Biochemist: The target is a DUF1488 domain-containing protein from Hyphomicrobiales, possibly just one domain of it.

Target sequence: MTIQFPNESRYYDAALHAVRFPGHDGAMDAPFFVDEDALKQIQPGTGSDEAGLLDAFDLSREKIHTAAARV

Starting nanobody, numbered sequentially: QVQLVESGGGSAQPGGSLRLSCAVSGSIPGSFGLGWFRQAPGKQRELVARIDSDTGKTNYADSVKGRFTISRDNGWNTVYLQSNSLKPEDSAVYYCNVKFDLSGGLISRAYWGQGTQVTVSS

Computed backbone of the complex, before any changes:
Amino acid sequence: MTIQFPNESRYYDAALHAVRFPGHDGAMDAPFFVDEDALKQIQPGTGSDEAGLLDAFDLSREKIHTAAARV
Amino acid sequence: QVQLVESGGGSAQPGGSLRLSCAVSGSIPGSFGLGWFRQAPGKQRELVARIDSDTGKTNYADSVKGRFTISRDNGWNTVYLQSNSLKPEDSAVYYCNVKFDLSGGLISRAYWGQGTQVTVSS
């Protein structure tokens, strides 16, 4: 069973300093994270604040979902 | 899947000590970080201490450096937080957390314990 990402929402998780996004495994949503270092590697020059990290996620959503789907 | 269960919380007087334990069960794929976060009422959950499985490096919040020590057993079945010289501002619910990277570090997963209350009287 492959994790799918029908819910395209995301939010900043301050405790983990990462963008949290939901994946679905056929039964329940499960949280996935992409942290600041990873986002800056994907989108060089992104800001380190909440808005910057969320923007970087939005620009790279398909790449991030594709990578998460094979887990 | 991974499960984390904290224990060792309770009440202490200022200057006292508590030793928190986190029992780790399940399989953790690859490299991971295990650690402790805490959340006081009305505040955001904050990192207290973390230890990296690959390097053994530790990272502490400035507010606990020199007073708290994170450690683990050889098999990573239990992670500990030795909390010395406790202050009233250390009062919080303490959470055990594991975070592990997937897809070459692009994404990660995280699991949390239920939390254990630490209360330091004033």

Where is the site?

Structural biologist: It spans target strand residues F21 and P31 to D35, helical residues including I42, A67 and A68, and loop residues A14 to L16 and V71. The nanobody meets it with CDR3 and some framework. All structures and outcomes here are computed, with no experiment behind them. Each variant is compared with the reference, the best design so far.

Biochemist: Take I107->V and R109->S in CDR3. I107 rests against target F32 and A68, while R109 touches F32 and hydrogen-bonds to the P31 backbone.

Structural biologist: The pair is expected to reduce affinity. The hydrogen bond survives, but both shorter side chains lose F32. Binder L102 picks it up, apparently without compensating.

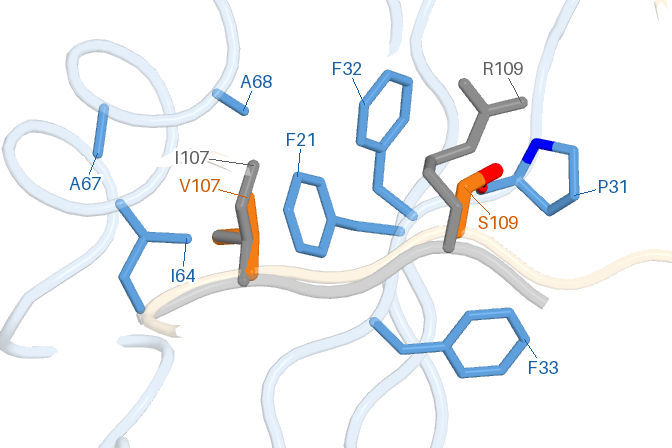
I107->V and R109->S near target P31, F32 and A68, with old side chains gray, new ones orange and target residues blue. These views use one predicted model apiece and draw its polar contacts as dashes; the text goes by what most predictions agree on, which may be fewer bonds.

Biochemist: What about L106->S and S108->N? L106 contacts target I42 and A67, and S108 shares a backbone hydrogen bond with target F33.

Structural biologist: The calculation strongly disfavors them and finds no reliable pose. Serine may leave a greasy patch uncovered, or asparagine may crowd the backbone pairing.

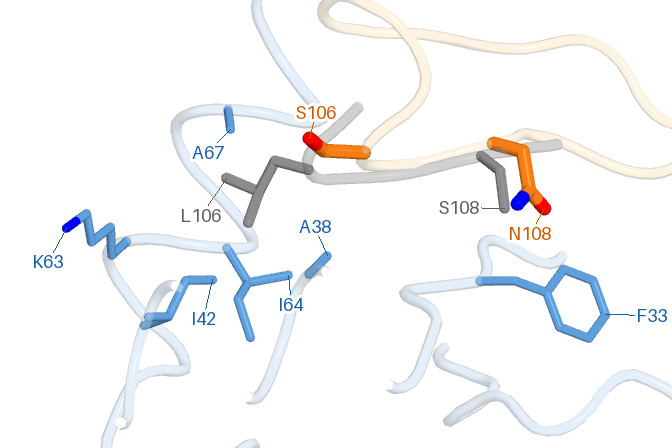
L106->S and S108->N near target F33, I42 and A67.

Biochemist: Next come N97->M, S103->N, I107->Y and S108->L. In CDR3, N97 grazes target L16 and S103 hydrogen-bonds to the A67 backbone.

Structural biologist: Expected affinity drops sharply, with no dependable placement. Several side chains grow together, so crowding is plausible.

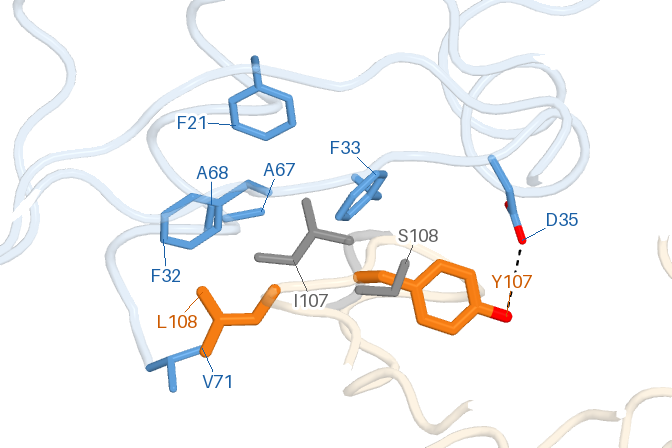
I107->Y and S108->L near target F32, F33 and A68.

Biochemist: And N97->D, S103->R, I107->V and R109->K, at the contacts with target L16, A67, F32 and P31?

Structural biologist: Heavily disfavored. The complex becomes uncertain, perhaps because new charges land beside nonpolar target residues.

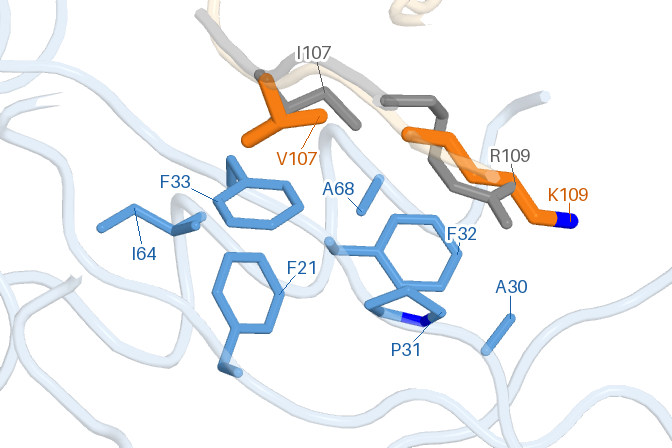
I107->V and R109->K near target P31, F32 and A68.

Biochemist: Suppose I107->L and S108->E, which face target F32, A68 and F33.

Structural biologist: That is expected to reduce affinity greatly, and no convincing pose emerges. Leucine lacks isoleucine's strand-friendly beta branch, and glutamate adds bulk and charge. Either could disturb the pairing.

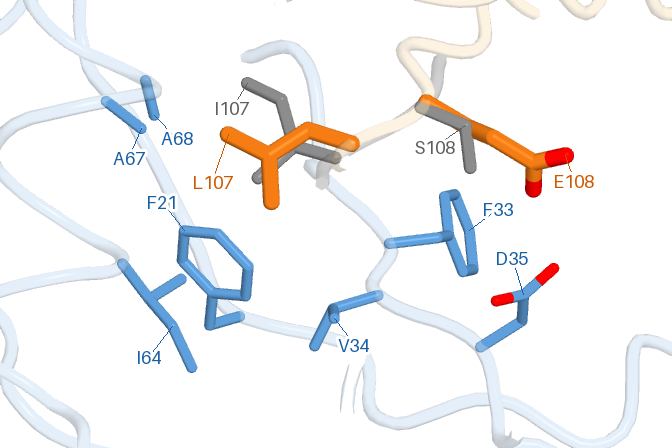
I107->L and S108->E near target F33, D35 and A68.

Biochemist: Now I107->L joins N97->W, L102->F and R109->K. L102, also in CDR3, leans on target V71.

Structural biologist: The calculation disfavors this by a wide margin and cannot settle on a complex. The added aromatic rings may not fit.

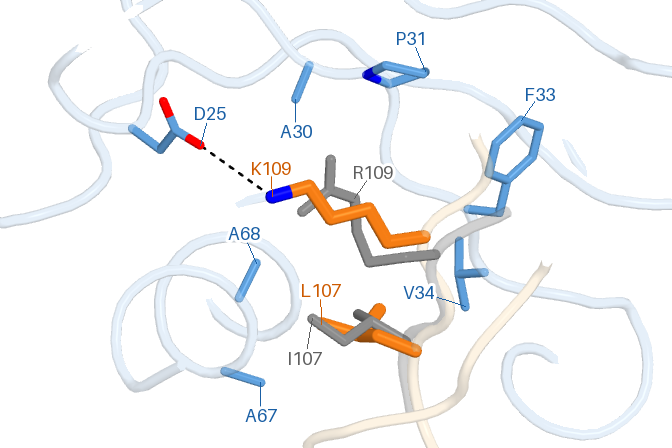
I107->L and R109->K near target P31, F33 and A68.

Biochemist: How about I28->L and A110->H? I28 in CDR1 has no lasting target contact, and A110 in CDR3 touches target F33.

Structural biologist: These are expected to enhance affinity, and both enter the reference. H110 reaches target L16 as well as F33, while L28 stays off the interface. The ring's wider coverage is the likelier reason, though it isn't isolated.

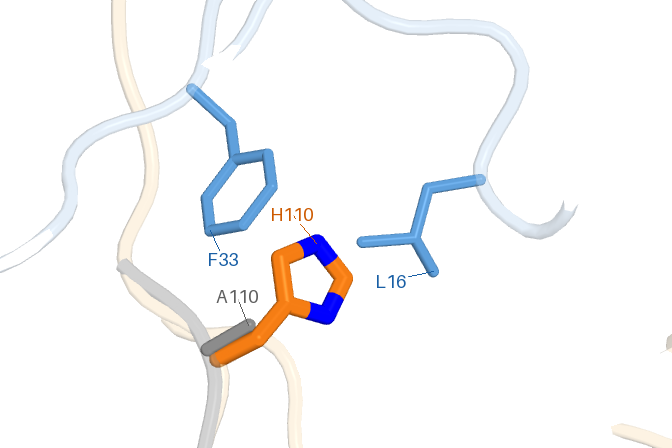
A110->H near target L16 and F33.

Biochemist: Then P29->S in CDR1 and F100->I in CDR3, neither steadily touching the target, accompany I107->V and R109->S. I107 now contacts target F32, A68 and V71, and R109 still holds P31 and F32.

Structural biologist: The calculation favors this variant, so all four carry forward. V107 keeps F32 and A68, S109 only brushes P31 and F32, and the other two remain out of contact. These contacts don't explain the gain. The pair at 107 and 109 was disfavored earlier, so context seems to matter, perhaps through loop shape.

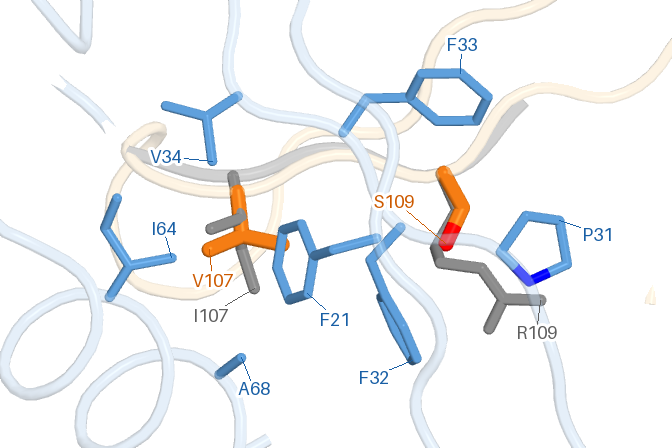
I107->V and R109->S near target P31, F32 and A68.

Biochemist: Consider L102->I, L106->Q, S108->E and S109->Y. In this reference, L102 covers target F32 and V71, and L106 sits on I42.

Structural biologist: Predicted affinity falls steeply, leaving no trustworthy pose. Polar glutamine is probably a poor partner for I42, and position 108 again grows.

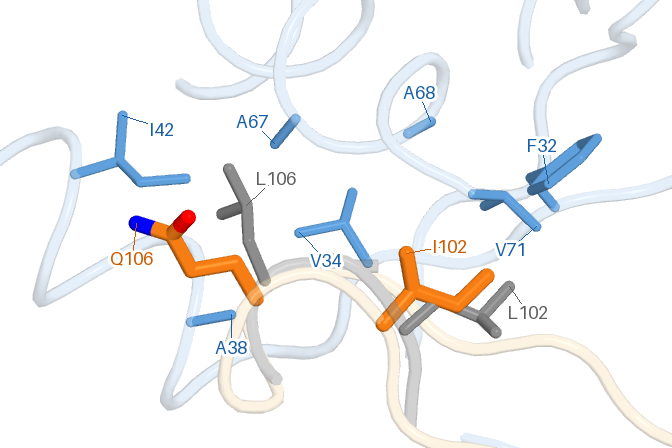
L106->Q and L102->I near target F32, I42 and V71.

Biochemist: What of K99->R, L102->F, L106->T and S108->A? K99 in CDR3 forms a salt bridge with target D35.

Structural biologist: They are strongly disfavored. R99 and F102 make no stable contact, and T106 touches target A67 instead of I42. A108 keeps the backbone bond, so the lost salt bridge and packing are likelier causes. Positive charge alone doesn't preserve the bridge here.

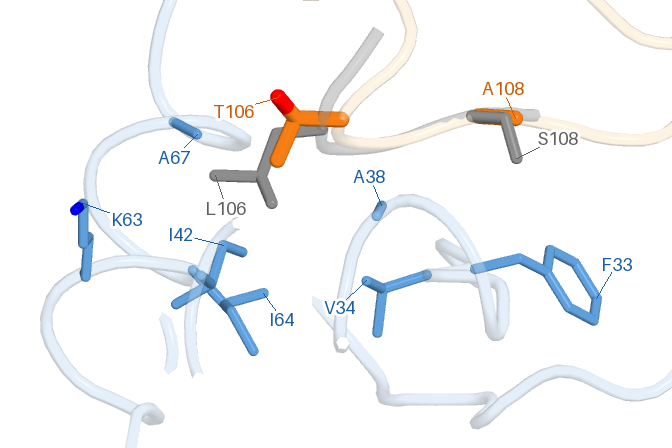
L106->T and S108->A near target F33, I42 and A67.

Biochemist: Take K99->F, S103->T, L106->V and S109->D, at the contacts with target D35, A67, I42 and P31.

Structural biologist: A large reduction in affinity is expected, and the pose is unresolved. Phenylalanine cannot form the salt bridge, and valine may fall short of I42.

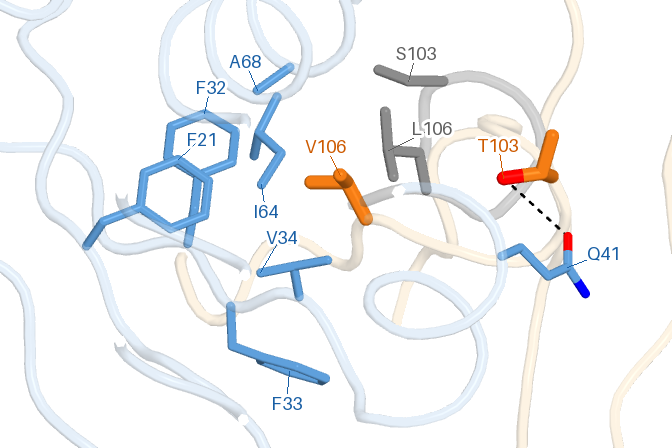
L106->V and S103->T near target F32, F33 and A68.

Biochemist: And V107->M with S108->I, where the binder meets target F32, A68 and F33?

Structural biologist: The calculation disfavors them markedly, giving no credible complex. Both side chains grow, which suggests little spare room along the target strand.

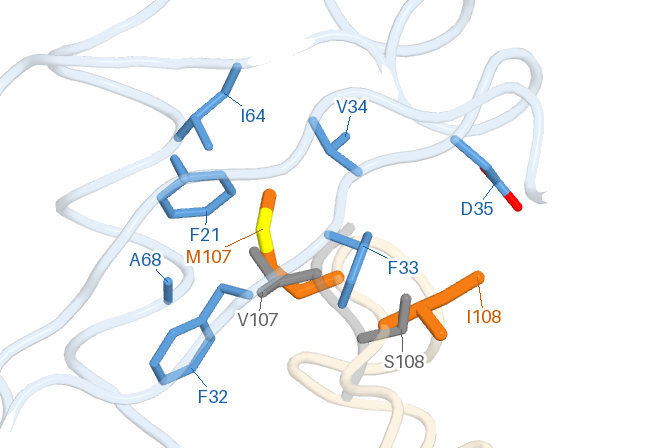
V107->M and S108->I near target F32, F33 and A68.

Biochemist: Next are K99->S, L102->F, S103->R and L106->I, replacing partners of target D35, F32, A67 and I42.

Structural biologist: Expected affinity is much lower. S99 loses the bridge, F102 retains only V71, and I106 merely skims I42 and its neighbors. R103 touches A67 but also meets target R70, probably adding repulsion to the looser packing.

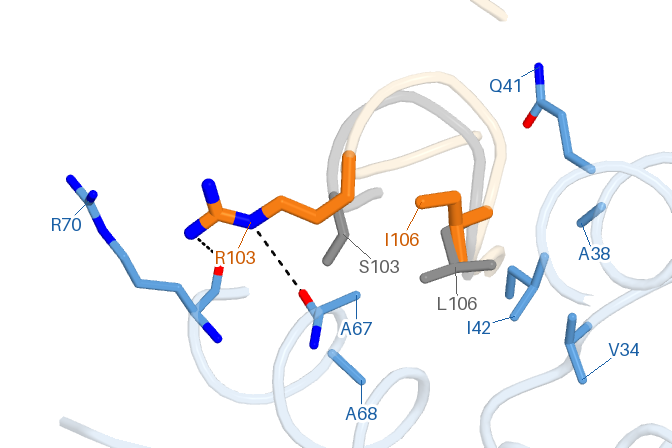
L106->I and S103->R near target I42, A67 and R70.

Biochemist: What about G33->S and L34->V in CDR1, D54->T in CDR2, and S103->A? Only S103 has steady contact, lying against target A67 and hydrogen-bonding to its backbone.

Structural biologist: This set is favored and becomes the reference. A103 keeps the packing without the hydrogen bond, so that bond appears dispensable. A methyl group suits a nonpolar neighbor, but the other three, still out of contact, could contribute indirectly.

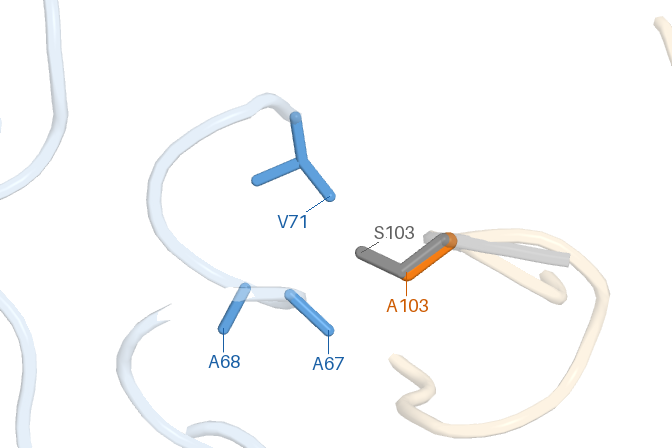
S103->A near target A67, A68 and V71.

Biochemist: Now N97->V, L102->F, A103->F and H110->M. The old residues touch target L16, F32, V71, A67 and F33 between them.

Structural biologist: They are expected to reduce affinity substantially, and no firm pose remains. Adjacent phenylalanines may be too bulky against the target helix.

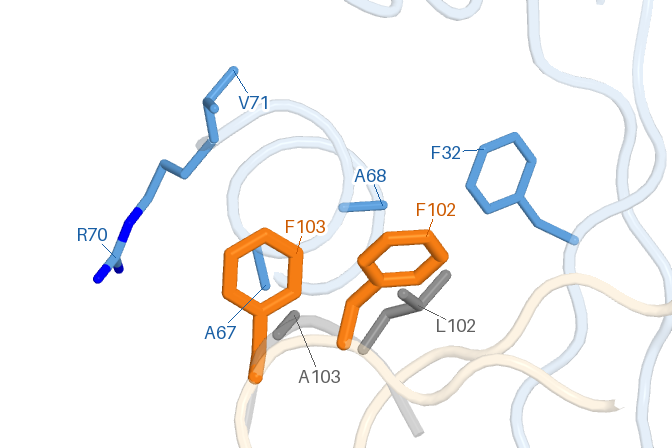
A103->F and L102->F near target F32, A67 and V71.

Biochemist: How do L102->Y, S108->R, S109->A and H110->W fare, replacing residues along target P31 to F33, V71 and L16?

Structural biologist: The calculation strongly disfavors them. With no reliable placement, I can only suspect that the larger side chains obstruct the backbone pairing.

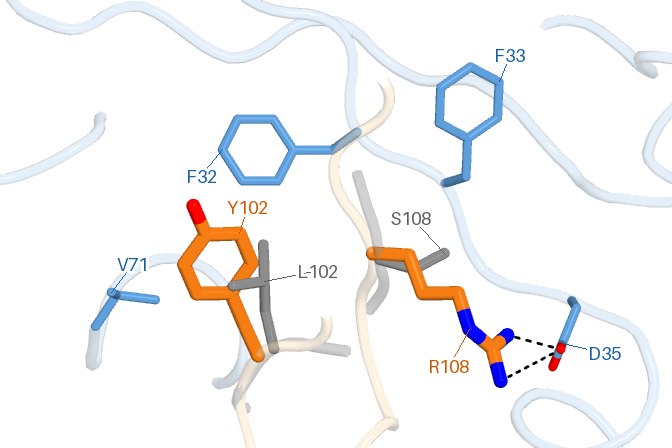
S108->R and L102->Y near target F32, F33 and V71.

Biochemist: Suppose N97->Y, L102->Y, L106->F and S108->D, opposite target L16, V71, I42 and F33.

Structural biologist: Predicted affinity drops a long way, and the docking is uncertain. Rigid rings may not fit where the leucines do, and aspartate could be repelled by target D35.

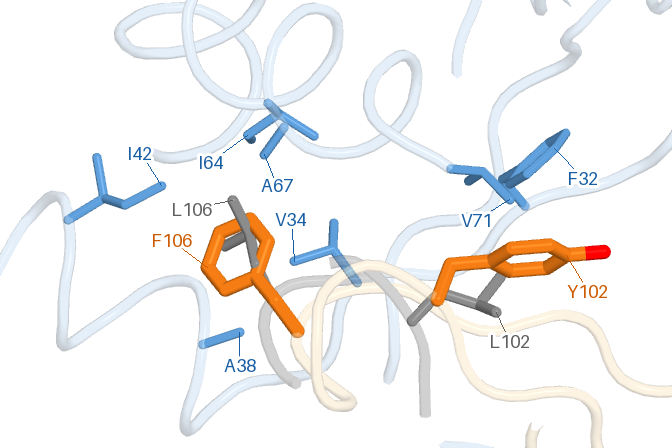
L106->F and L102->Y near target F32, I42 and V71.

Biochemist: And N97->L, L102->D, L106->A and H110->S, at the contacts with target L16, F32, V71, I42 and F33?

Structural biologist: They are heavily disfavored, without a dependable pose. Stripping away both leucines and the histidine probably removes too much packing surface.

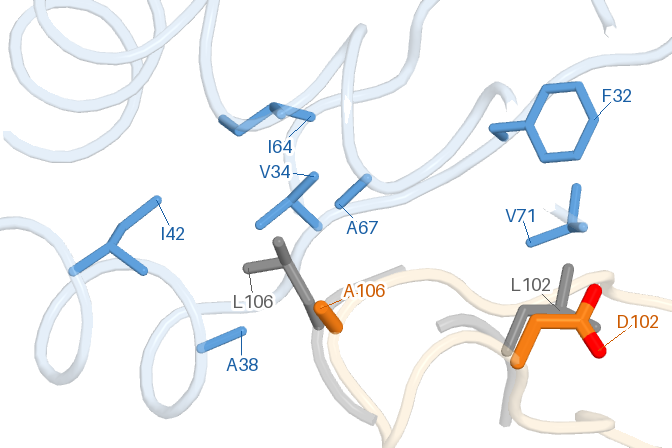
L106->A and L102->D, laid onto the reference's pose, near target F32, I42 and V71.

Biochemist: Which design comes out best overall?

Structural biologist: The one carrying I28->L, P29->S, G33->S, L34->V, D54->T, F100->I, S103->A, I107->V, R109->S and A110->H. The calculation favors it greatly over the start and is confident of its interface.

Final sequence: QVQLVESGGGSAQPGGSLRLSCAVSGSLSGSFSVGWFRQAPGKQRELVARIDSTTGKTNYADSVKGRFTISRDNGWNTVYLQSNSLKPEDSAVYYCNVKIDLAGGLVSSHYWGQGTQVTVSS

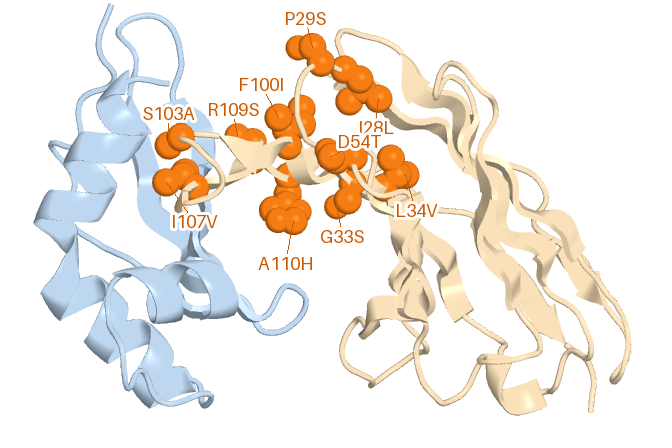
The final complex, with the target pale blue, the binder pale orange and side chains that differ from the start as orange spheres.

Biochemist: So what does this target want from a binder?

Structural biologist: The predictions favor a CDR3 that pairs with the target strand and covers the nonpolar surface around it. Keep a small residue at 108, backbone-bonded to target F33, and K99 for target D35. Leucines suit 102, against target F32 and V71, and 106, against I42. Position 107 takes a beta-branched side chain, here valine against target F21, F32 and A68. Small A103 suits target A67, and H110 spans L16 and F33. Framework F37, Q44, R45 and W112 cover the target loop from A14 to L16.

The calculation disfavors variants with bulk at 103 or 108, positive charge near target R70, or replacements for N97, K99 or either leucine. Those mutations always come in groups, so each preference remains an inference.